Nanobody design against the archaeal protein Alba

The target is the archaeal DNA/RNA-binding protein Alba: MSKTLPETEIDDGFEDEEPAPNIVRIGKKPTMNYVVACVTLFNTGVPDVMVRARGQSINKAVETVEMLRRAFFKNVQIHLVNIGTEEVQREDGSIASLSTIEITLGN

The starting binder is a nanobody, numbered sequentially along its chain: EVQLVESGGGLVQAGGSLRLSCAASGFTVSTKPMYWYRQAPGKEREWVAAILKNGATYYADSVKGRFTISRDNSKNTVYLQMNSLKPEDTAVYYCNVDVKLPGGPEEHYWGQGTQVTVSS

Every structure and binding outcome described here comes from computational prediction, and none has been measured.

What do Y35V, L52F and N96L do to the starting design? Binder Tyr35 (CDR1) rests against target Met32, Asn33 and Val36, Leu52 (CDR2) meets target Val36 and Val39, and Asn96 (CDR3) hydrogen-bonds to target Asn33.

Result: Predicted binding is greatly reduced, and no reliable pose emerges. Valine may be too short to cover this target helix, and leucine cannot supply the side-chain hydrogen bond.

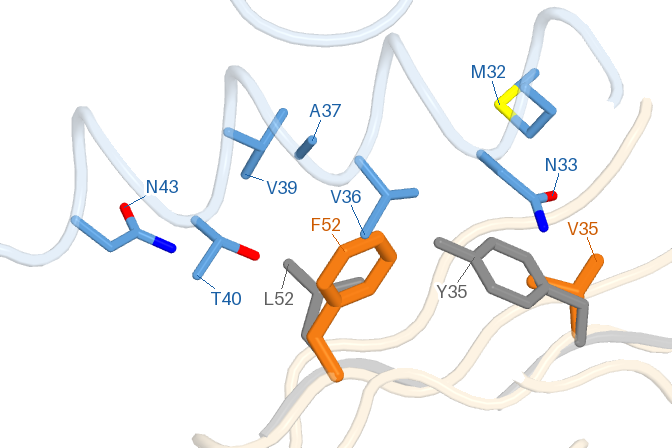
L52F and Y35V are overlaid on the starting pose near target Met32, Asn33, Val36 and Val39, with old side chains gray, new ones orange and target residues blue. Dashes in these pictures mark polar contacts in a single prediction; the discussion ignores those that don't recur across predictions.

How does the binder respond to D98Q, E106K and H108Y in CDR3? Asp98 and Glu106 form salt bridges with target Lys29, Asp98 also hydrogen-bonds to target Asn33, and His108 lies against target Lys28 and Lys29.

Result: The variant has greatly reduced predicted binding and cannot be placed with confidence. Removing two negative charges and adding a positive one probably suits these lysines poorly.

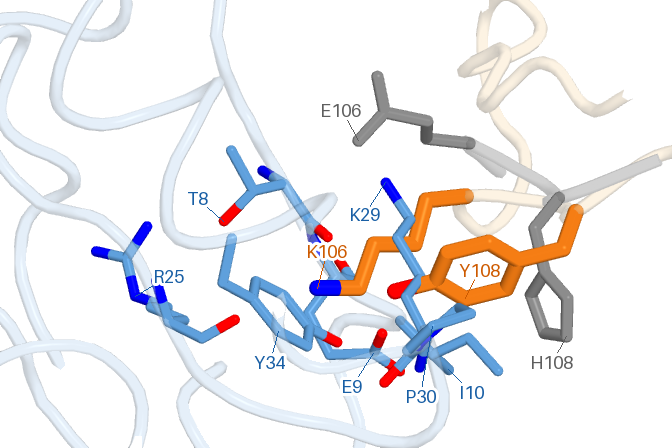
E106K and H108Y are overlaid on the starting pose near target Lys29, Pro30 and Tyr34.

What follows from L52I, Y58R and N96D? Binder Leu52 touches target Val36 and Val39, Tyr58 (CDR2) sits against target Phe72, and Asn96 bonds to target Asn33.

Result: Predicted binding is sharply reduced, leaving the pose uncertain. Two charges arrive opposite uncharged partners, which may be costly.

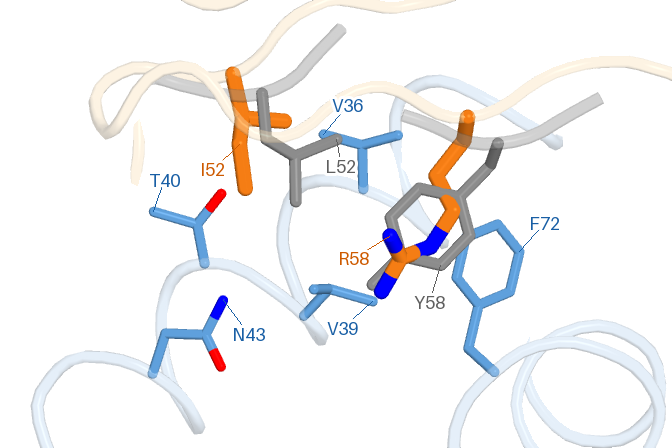
L52I and Y58R appear with target Val36, Val39 and Phe72.

What happens with Y35S, D98S and E106I? Binder Tyr35 covers target Met32, Asn33 and Val36, while Asp98 and Glu106 pair with target Lys29.

Result: Predicted binding is much reduced, with no dependable pose. The likely cost is losing an aromatic surface and both salt bridges at once.

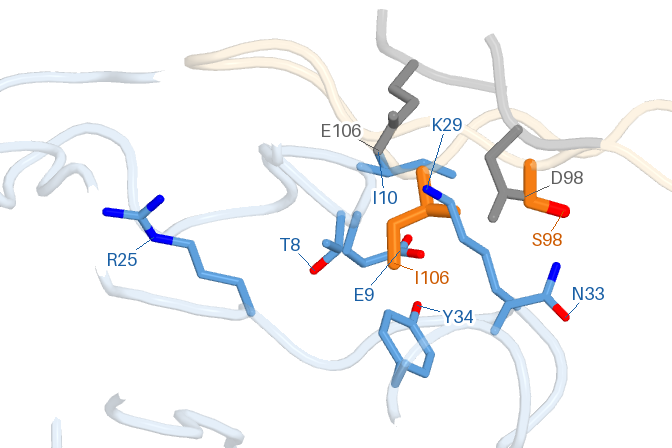
E106I and D98S are overlaid on the starting pose near target Lys29, Asn33 and Tyr34.

How do L52N, N54S and D98E fare? Binder Leu52 contacts target Val36 and Val39, Asn54 (CDR2) grazes target Asn43, and Asp98 engages target Lys29 and Asn33.

Result: Predicted binding is greatly reduced, and the placement is unreliable. Polar asparagine is probably a poor partner for valines, and glutamate keeps the charge but may overreach.

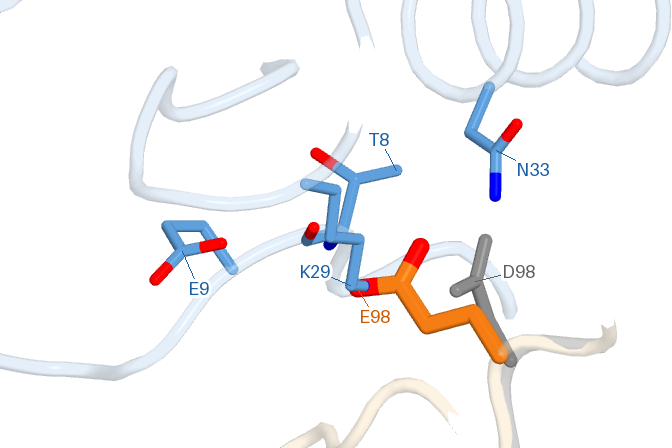
D98E is overlaid on the starting pose near target Lys29 and Asn33.

What if D98E is combined with N54L and H108Y? Binder Asp98 bonds to target Lys29 and Asn33, Asn54 brushes target Asn43, and His108 meets target Lys28 and Lys29.

Result: Again predicted binding is greatly reduced, without a trustworthy pose. Leu52 is intact here, which adds to the suspicion that length matters at position 98, though the bulkier Tyr108 could also be responsible.

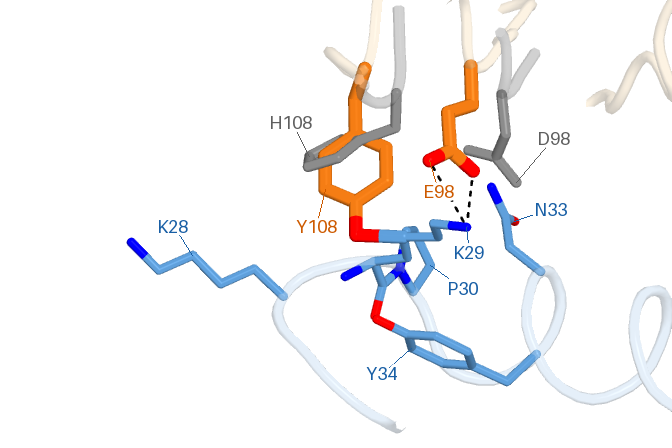
H108Y and D98E appear with target Lys28, Lys29 and Asn33.

What is the effect of N54S, Y58T and H108E? Binder Asn54 lightly touches target Asn43, Tyr58 leans on target Phe72, and His108 lies along target Lys28 and Lys29.

Result: The model finds no convincing pose, and predicted binding is strongly reduced. An acid near lysines seems chemically reasonable, so the loss of the ring against Phe72 is a plausible cause.

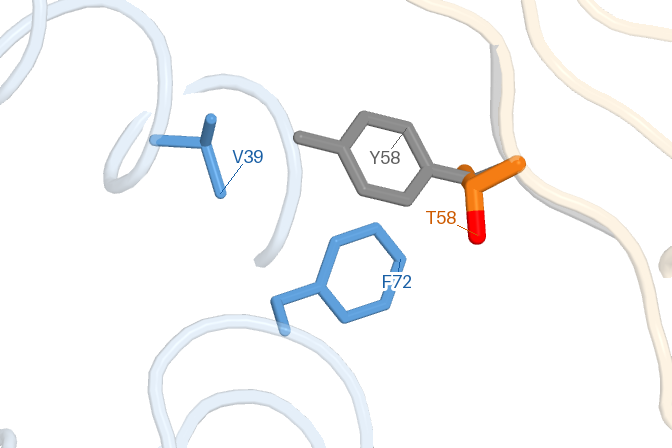
Y58T is overlaid on the starting pose near target Val39 and Phe72.

What comes of Y35V, N54R and E106V? Binder Tyr35 contacts target Met32, Asn33 and Val36, Asn54 skims target Asn43, and Glu106 pairs with target Lys29.

Result: Predicted binding is greatly reduced, and the pose is unresolved. The two valines offer neither tyrosine's breadth nor glutamate's charge, and either loss could matter.

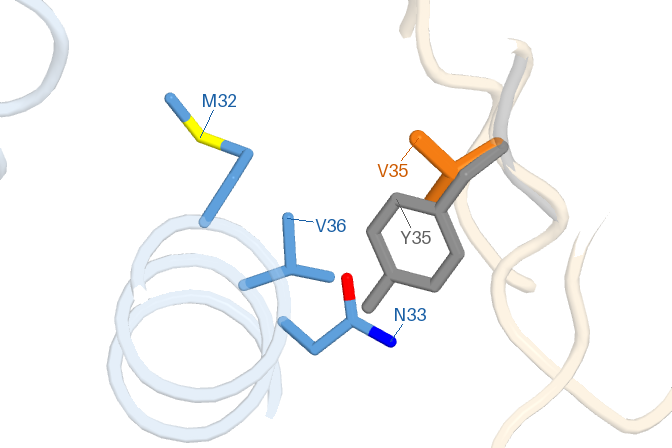
Y35V is overlaid on the starting pose near target Met32, Asn33 and Val36.

How do P33N, D98E and E106M affect the complex? Binder Pro33 (CDR1) nestles against target Val36, and Asp98 and Glu106 both bridge to target Lys29.

Result: This variant shows much reduced predicted binding and no secure placement. Both partners of Lys29 are altered, and replacing proline may loosen CDR1 as well.

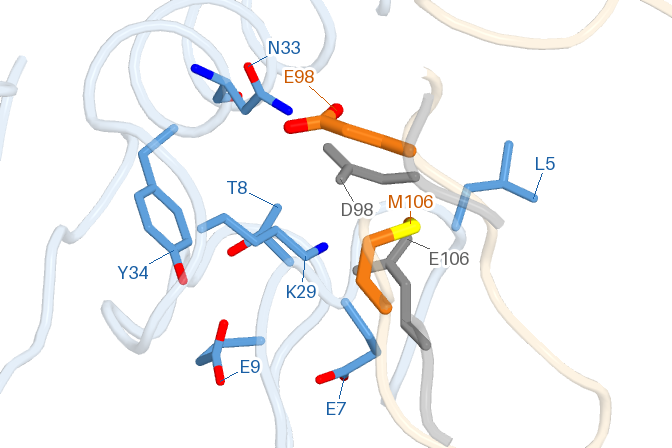
D98E and E106M are overlaid on the starting pose near target Lys29, Asn33 and Tyr34.

What about P33H, Y58H and E106L? Binder Pro33 meets target Val36, Tyr58 meets target Phe72, and Glu106 forms a salt bridge with target Lys29.

Result: Predicted binding is sharply reduced, with no credible pose. The pattern looks mismatched, putting polar histidines opposite hydrophobic residues and a leucine opposite a charge.

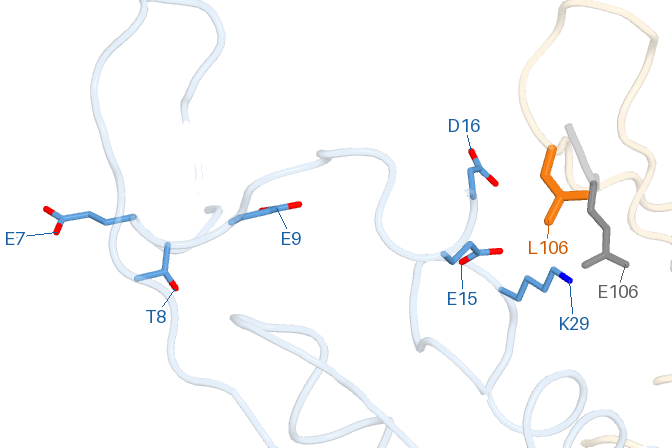
E106L appears with target Glu15, Asp16 and Lys29.

What do Y35R, A50H and N96Y bring? Binder Tyr35 lies on target Met32, Asn33 and Val36, Ala50 (CDR2) just reaches target Val36, and Asn96 bonds to target Asn33.

Result: Predicted binding is greatly reduced, and the binder cannot be positioned reliably. Larger side chains at 50 and 96 may crowd the helix, while arginine brings charge to an uncharged patch.

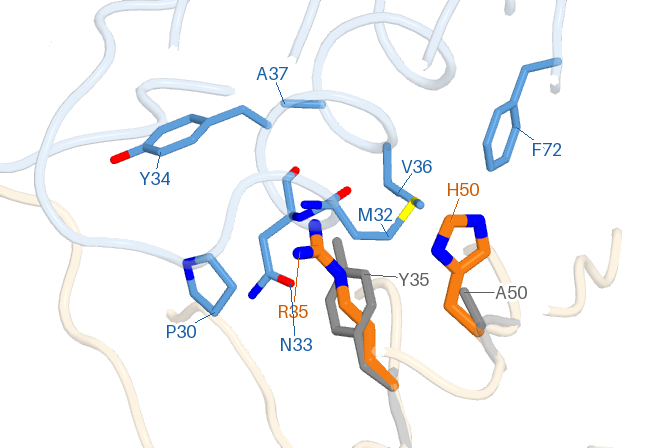
Y35R and A50H are overlaid on the starting pose near target Met32, Asn33 and Val36.

How does the design take Y35F, L52I and N96G? Binder Tyr35 contacts target Met32, Asn33 and Val36, Leu52 contacts target Val36 and Val39, and Asn96 hydrogen-bonds to target Asn33.

Result: Predicted binding is reduced. Phe35 keeps the tyrosine's partners, but Ile52 only brushes target Val36 and Asn43, and Gly96 has no lasting contact. Binder His108 leaves target Lys28 to touch Pro30 and hydrogen-bond to Asn33. The retained ring may preserve a pose, while thinner contacts at 52 and 96 probably account for the decline.

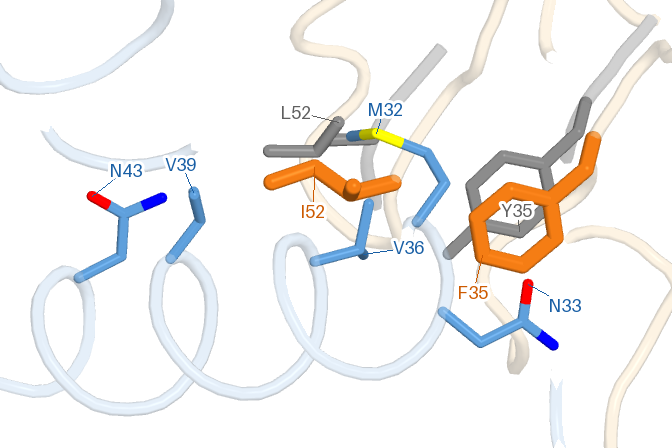
Y35F and L52I appear with target Met32, Asn33, Val36 and Val39.

What happens with Y35N, N54E and N96D? Binder Tyr35 spans target Met32, Asn33 and Val36, Asn54 grazes target Asn43, and Asn96 bonds to target Asn33.

Result: Predicted binding is much reduced, and no pose is dependable. A small amide probably cannot replace the ring, and neither new acid inherits a positive partner. The starting design remains the best design so far.

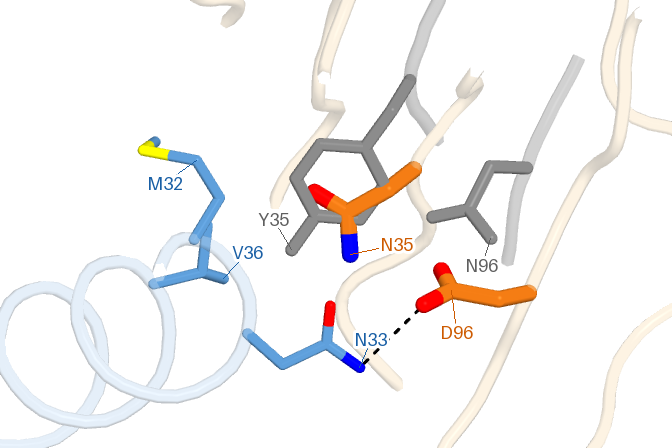
Y35N and N96D appear with target Met32, Asn33 and Val36.

What do T31L, K100R and P102R do? Binder Thr31 (CDR1) and Lys100 and Pro102 (CDR3) make no consistent contact with the target.

Result: Predicted binding is improved, and all three substitutions are carried forward. The pose shifts, with Arg100 hydrogen-bonding through its backbone to target Lys29 and Arg102 resting on target Pro21, while Leu31 stays free. Binder Glu106 gives up its salt bridge but gains contact with target Gly27 and hydrogen bonds to Tyr34 and the Lys28 backbone. Binder Asp98 loses its bond to target Asn33, and His108 leaves target Lys28. The gain may come from a reseated CDR3, though no single substitution can be credited.

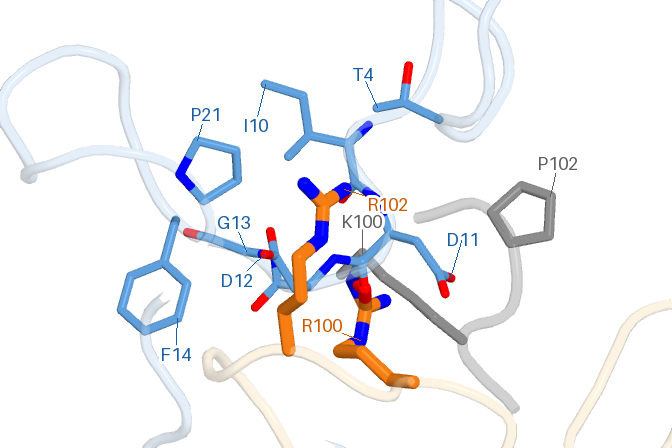
P102R and K100R appear on superimposed binders near target Asp11, Asp12, Phe14 and Pro21.

How do G103S, G104Y and E107L alter the best design so far? In CDR3, neither glycine has a steady partner, and Glu107 only skims target Lys29.

Result: Predicted binding is essentially unchanged, so the substitutions are not kept. In a shifted pose, Tyr104 lies against target Arg25, while Ser103 and Leu107 have no lasting contacts. Binder Leu31 reaches target Asp12, and Arg102 moves from target Pro21 to Val24. This part of the loop seems able to trade contacts with little net effect.

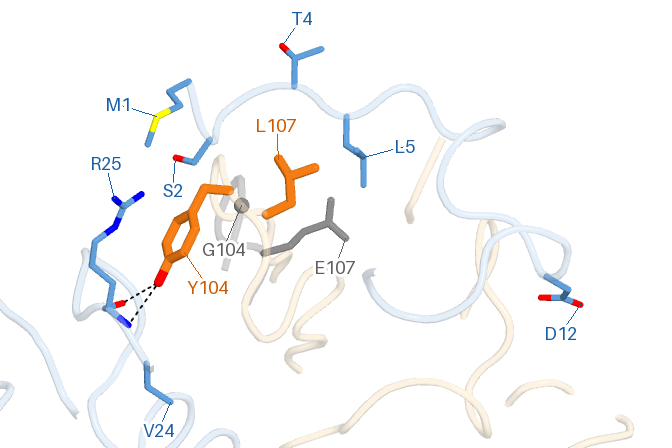
G104Y and E107L appear with target Asp12, Val24 and Arg25.

What follows from L52V, R100K and R102E? Binder Leu52 now rests on target Val36, the Arg100 backbone bonds to target Lys29, and Arg102 touches target Pro21.

Result: Predicted binding is about the same, and the best design so far stands. The pose is different, with Val52 brushing target Val36 and Thr40, Lys100 grazing target Asp16, and Glu102 lacking a steady partner. These sparser contacts do not explain the outcome, which cautions against treating either arginine as essential.

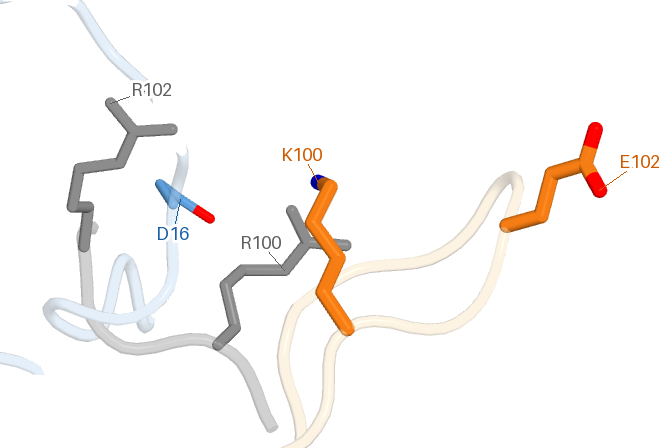
R100K and R102E appear on superimposed binders near target Asp16.

What is the effect of Y35S, N96Y and G104R? Binder Tyr35 lies on target Asn33 and Val36, Asn96 hydrogen-bonds to target Asn33, and Gly104 has no regular partner.

Result: Predicted binding is reduced, and the pose shifts. Ser35 loses contact, Tyr96 leans on target Pro30, and the Arg104 backbone bonds to target Lys29. Binder Asp98 regains target Asn33, but Tyr37 loses its bond to that residue, and Glu106 lets go of target Gly27 and the Lys28 backbone. The new contacts probably fail to replace the hold of Tyr35 and Asn96 on the helix.

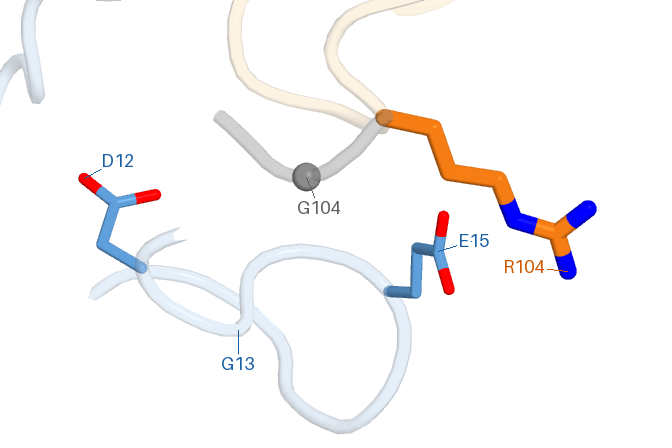
G104R appears with target Asp12, Gly13 and Glu15.

How do Y35F, D98G and R100Q fare? Binder Tyr35 touches target Asn33 and Val36, Asp98 forms a salt bridge with target Lys29, and the Arg100 backbone bonds to the same lysine.

Result: Predicted binding is greatly reduced, with no reliable pose. Phe35 kept its contacts in an earlier variant, and glutamine can offer the same backbone bond as arginine, so the loss of Asp98 is the leading suspect.

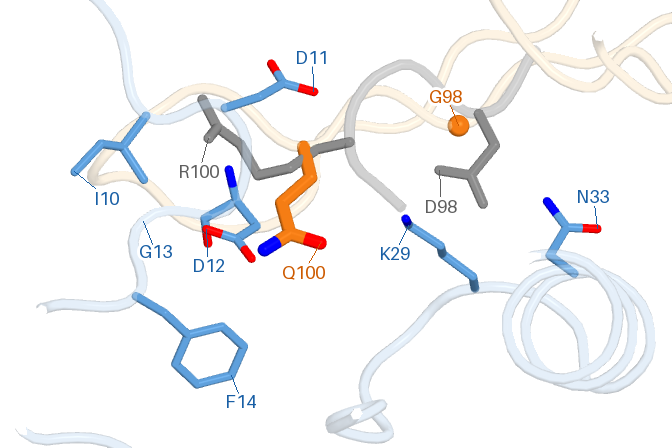
R100Q and D98G are overlaid on the earlier pose near target Asp12, Lys29 and Asn33.

What comes of A56L, E106D and H108D? Binder Ala56 (CDR2) has no steady contact, and His108 touches target Lys29. Binder Glu106 lies against target Gly27, Lys29 and Tyr34, hydrogen-bonding to Tyr34 and the backbones of Lys28 and Lys29.

Result: Predicted binding is improved, and all three substitutions are kept. The pose shifts so that Leu56 brushes target Asn43, Asp106 grazes target Lys28, and Asp108 rests against that lysine. Binder Asp98 recovers its hydrogen bond and packing with target Asn33, and Arg102 gains a salt bridge to target Glu18. Short acids near the lysines may help CDR3 settle, but the individual contributions remain unknown.

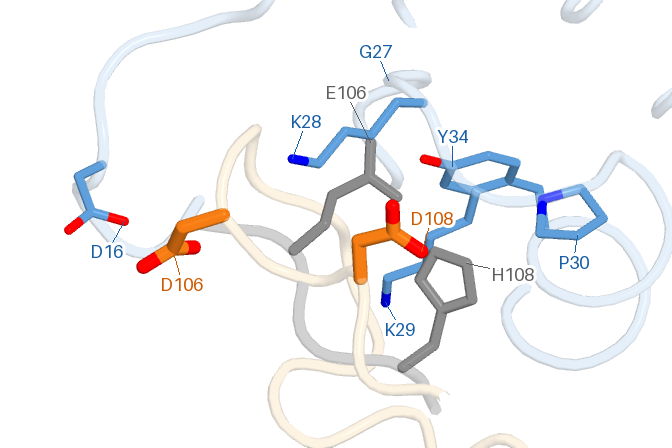
E106D and H108D appear with target Gly27, Lys28, Lys29 and Tyr34.

The best design overall carries T31L, A56L, K100R, P102R, E106D and H108D: EVQLVESGGGLVQAGGSLRLSCAASGFTVSLKPMYWYRQAPGKEREWVAAILKNGLTYYADSVKGRFTISRDNSKNTVYLQMNSLKPEDTAVYYCNVDVRLRGGPDEDYWGQGTQVTVSS

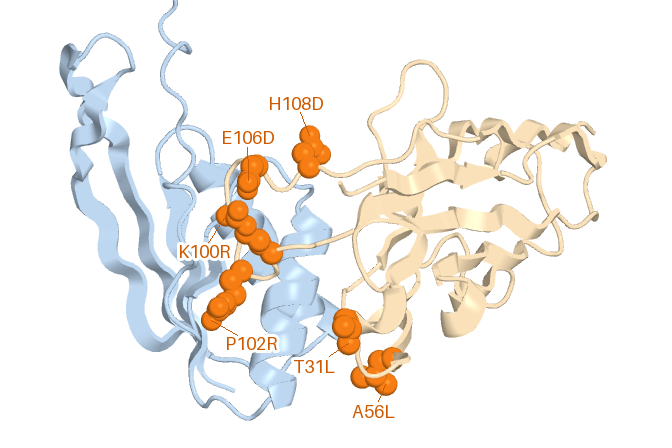
The final complex shows the target in pale blue and the binder in pale orange, with side chains that differ from the start as orange spheres.

This design has improved predicted binding over the start, although its modelled interface is only moderately certain. Because substitutions always come in groups, the preferences at each position are inferences.

On the target helix, the predictions favor an aromatic Tyr35 over Asn33 and Val36, with hydrophobic Pro33 and Leu52 also meeting Val36. Target Asn33 takes hydrogen bonds from binder Tyr37, Asn96 and Asp98, and target Phe72 pairs with the ring of Tyr58. The framework tryptophans Trp47 and Trp110 cover target Met32 and Pro30, respectively, though neither they nor Tyr37 are varied.

Around target Lys28 and Lys29, the predictions favor acidic binder residues, above all Asp98, with aspartates at 106 and 108 in the best design. The middle of CDR3 appears more adaptable. In the final model, Leu101 meets target Ala37 and Thr40, and Pro105 meets target Phe14 and Glu15. The long Arg102 pairs with target Glu18, lies against Pro19, Pro21, Ile23, Val24 and Leu41, and hydrogen-bonds to the target backbone.

The predictions argue against replacing binder Pro33, Tyr35, Tyr58, Asn96 or Asp98, even with a close relative such as glutamate at 98, and against a hydrophobic or positive residue at 106. They favor keeping the core contacts on the helix and Lys29 while exploring positions at the edge of the interface.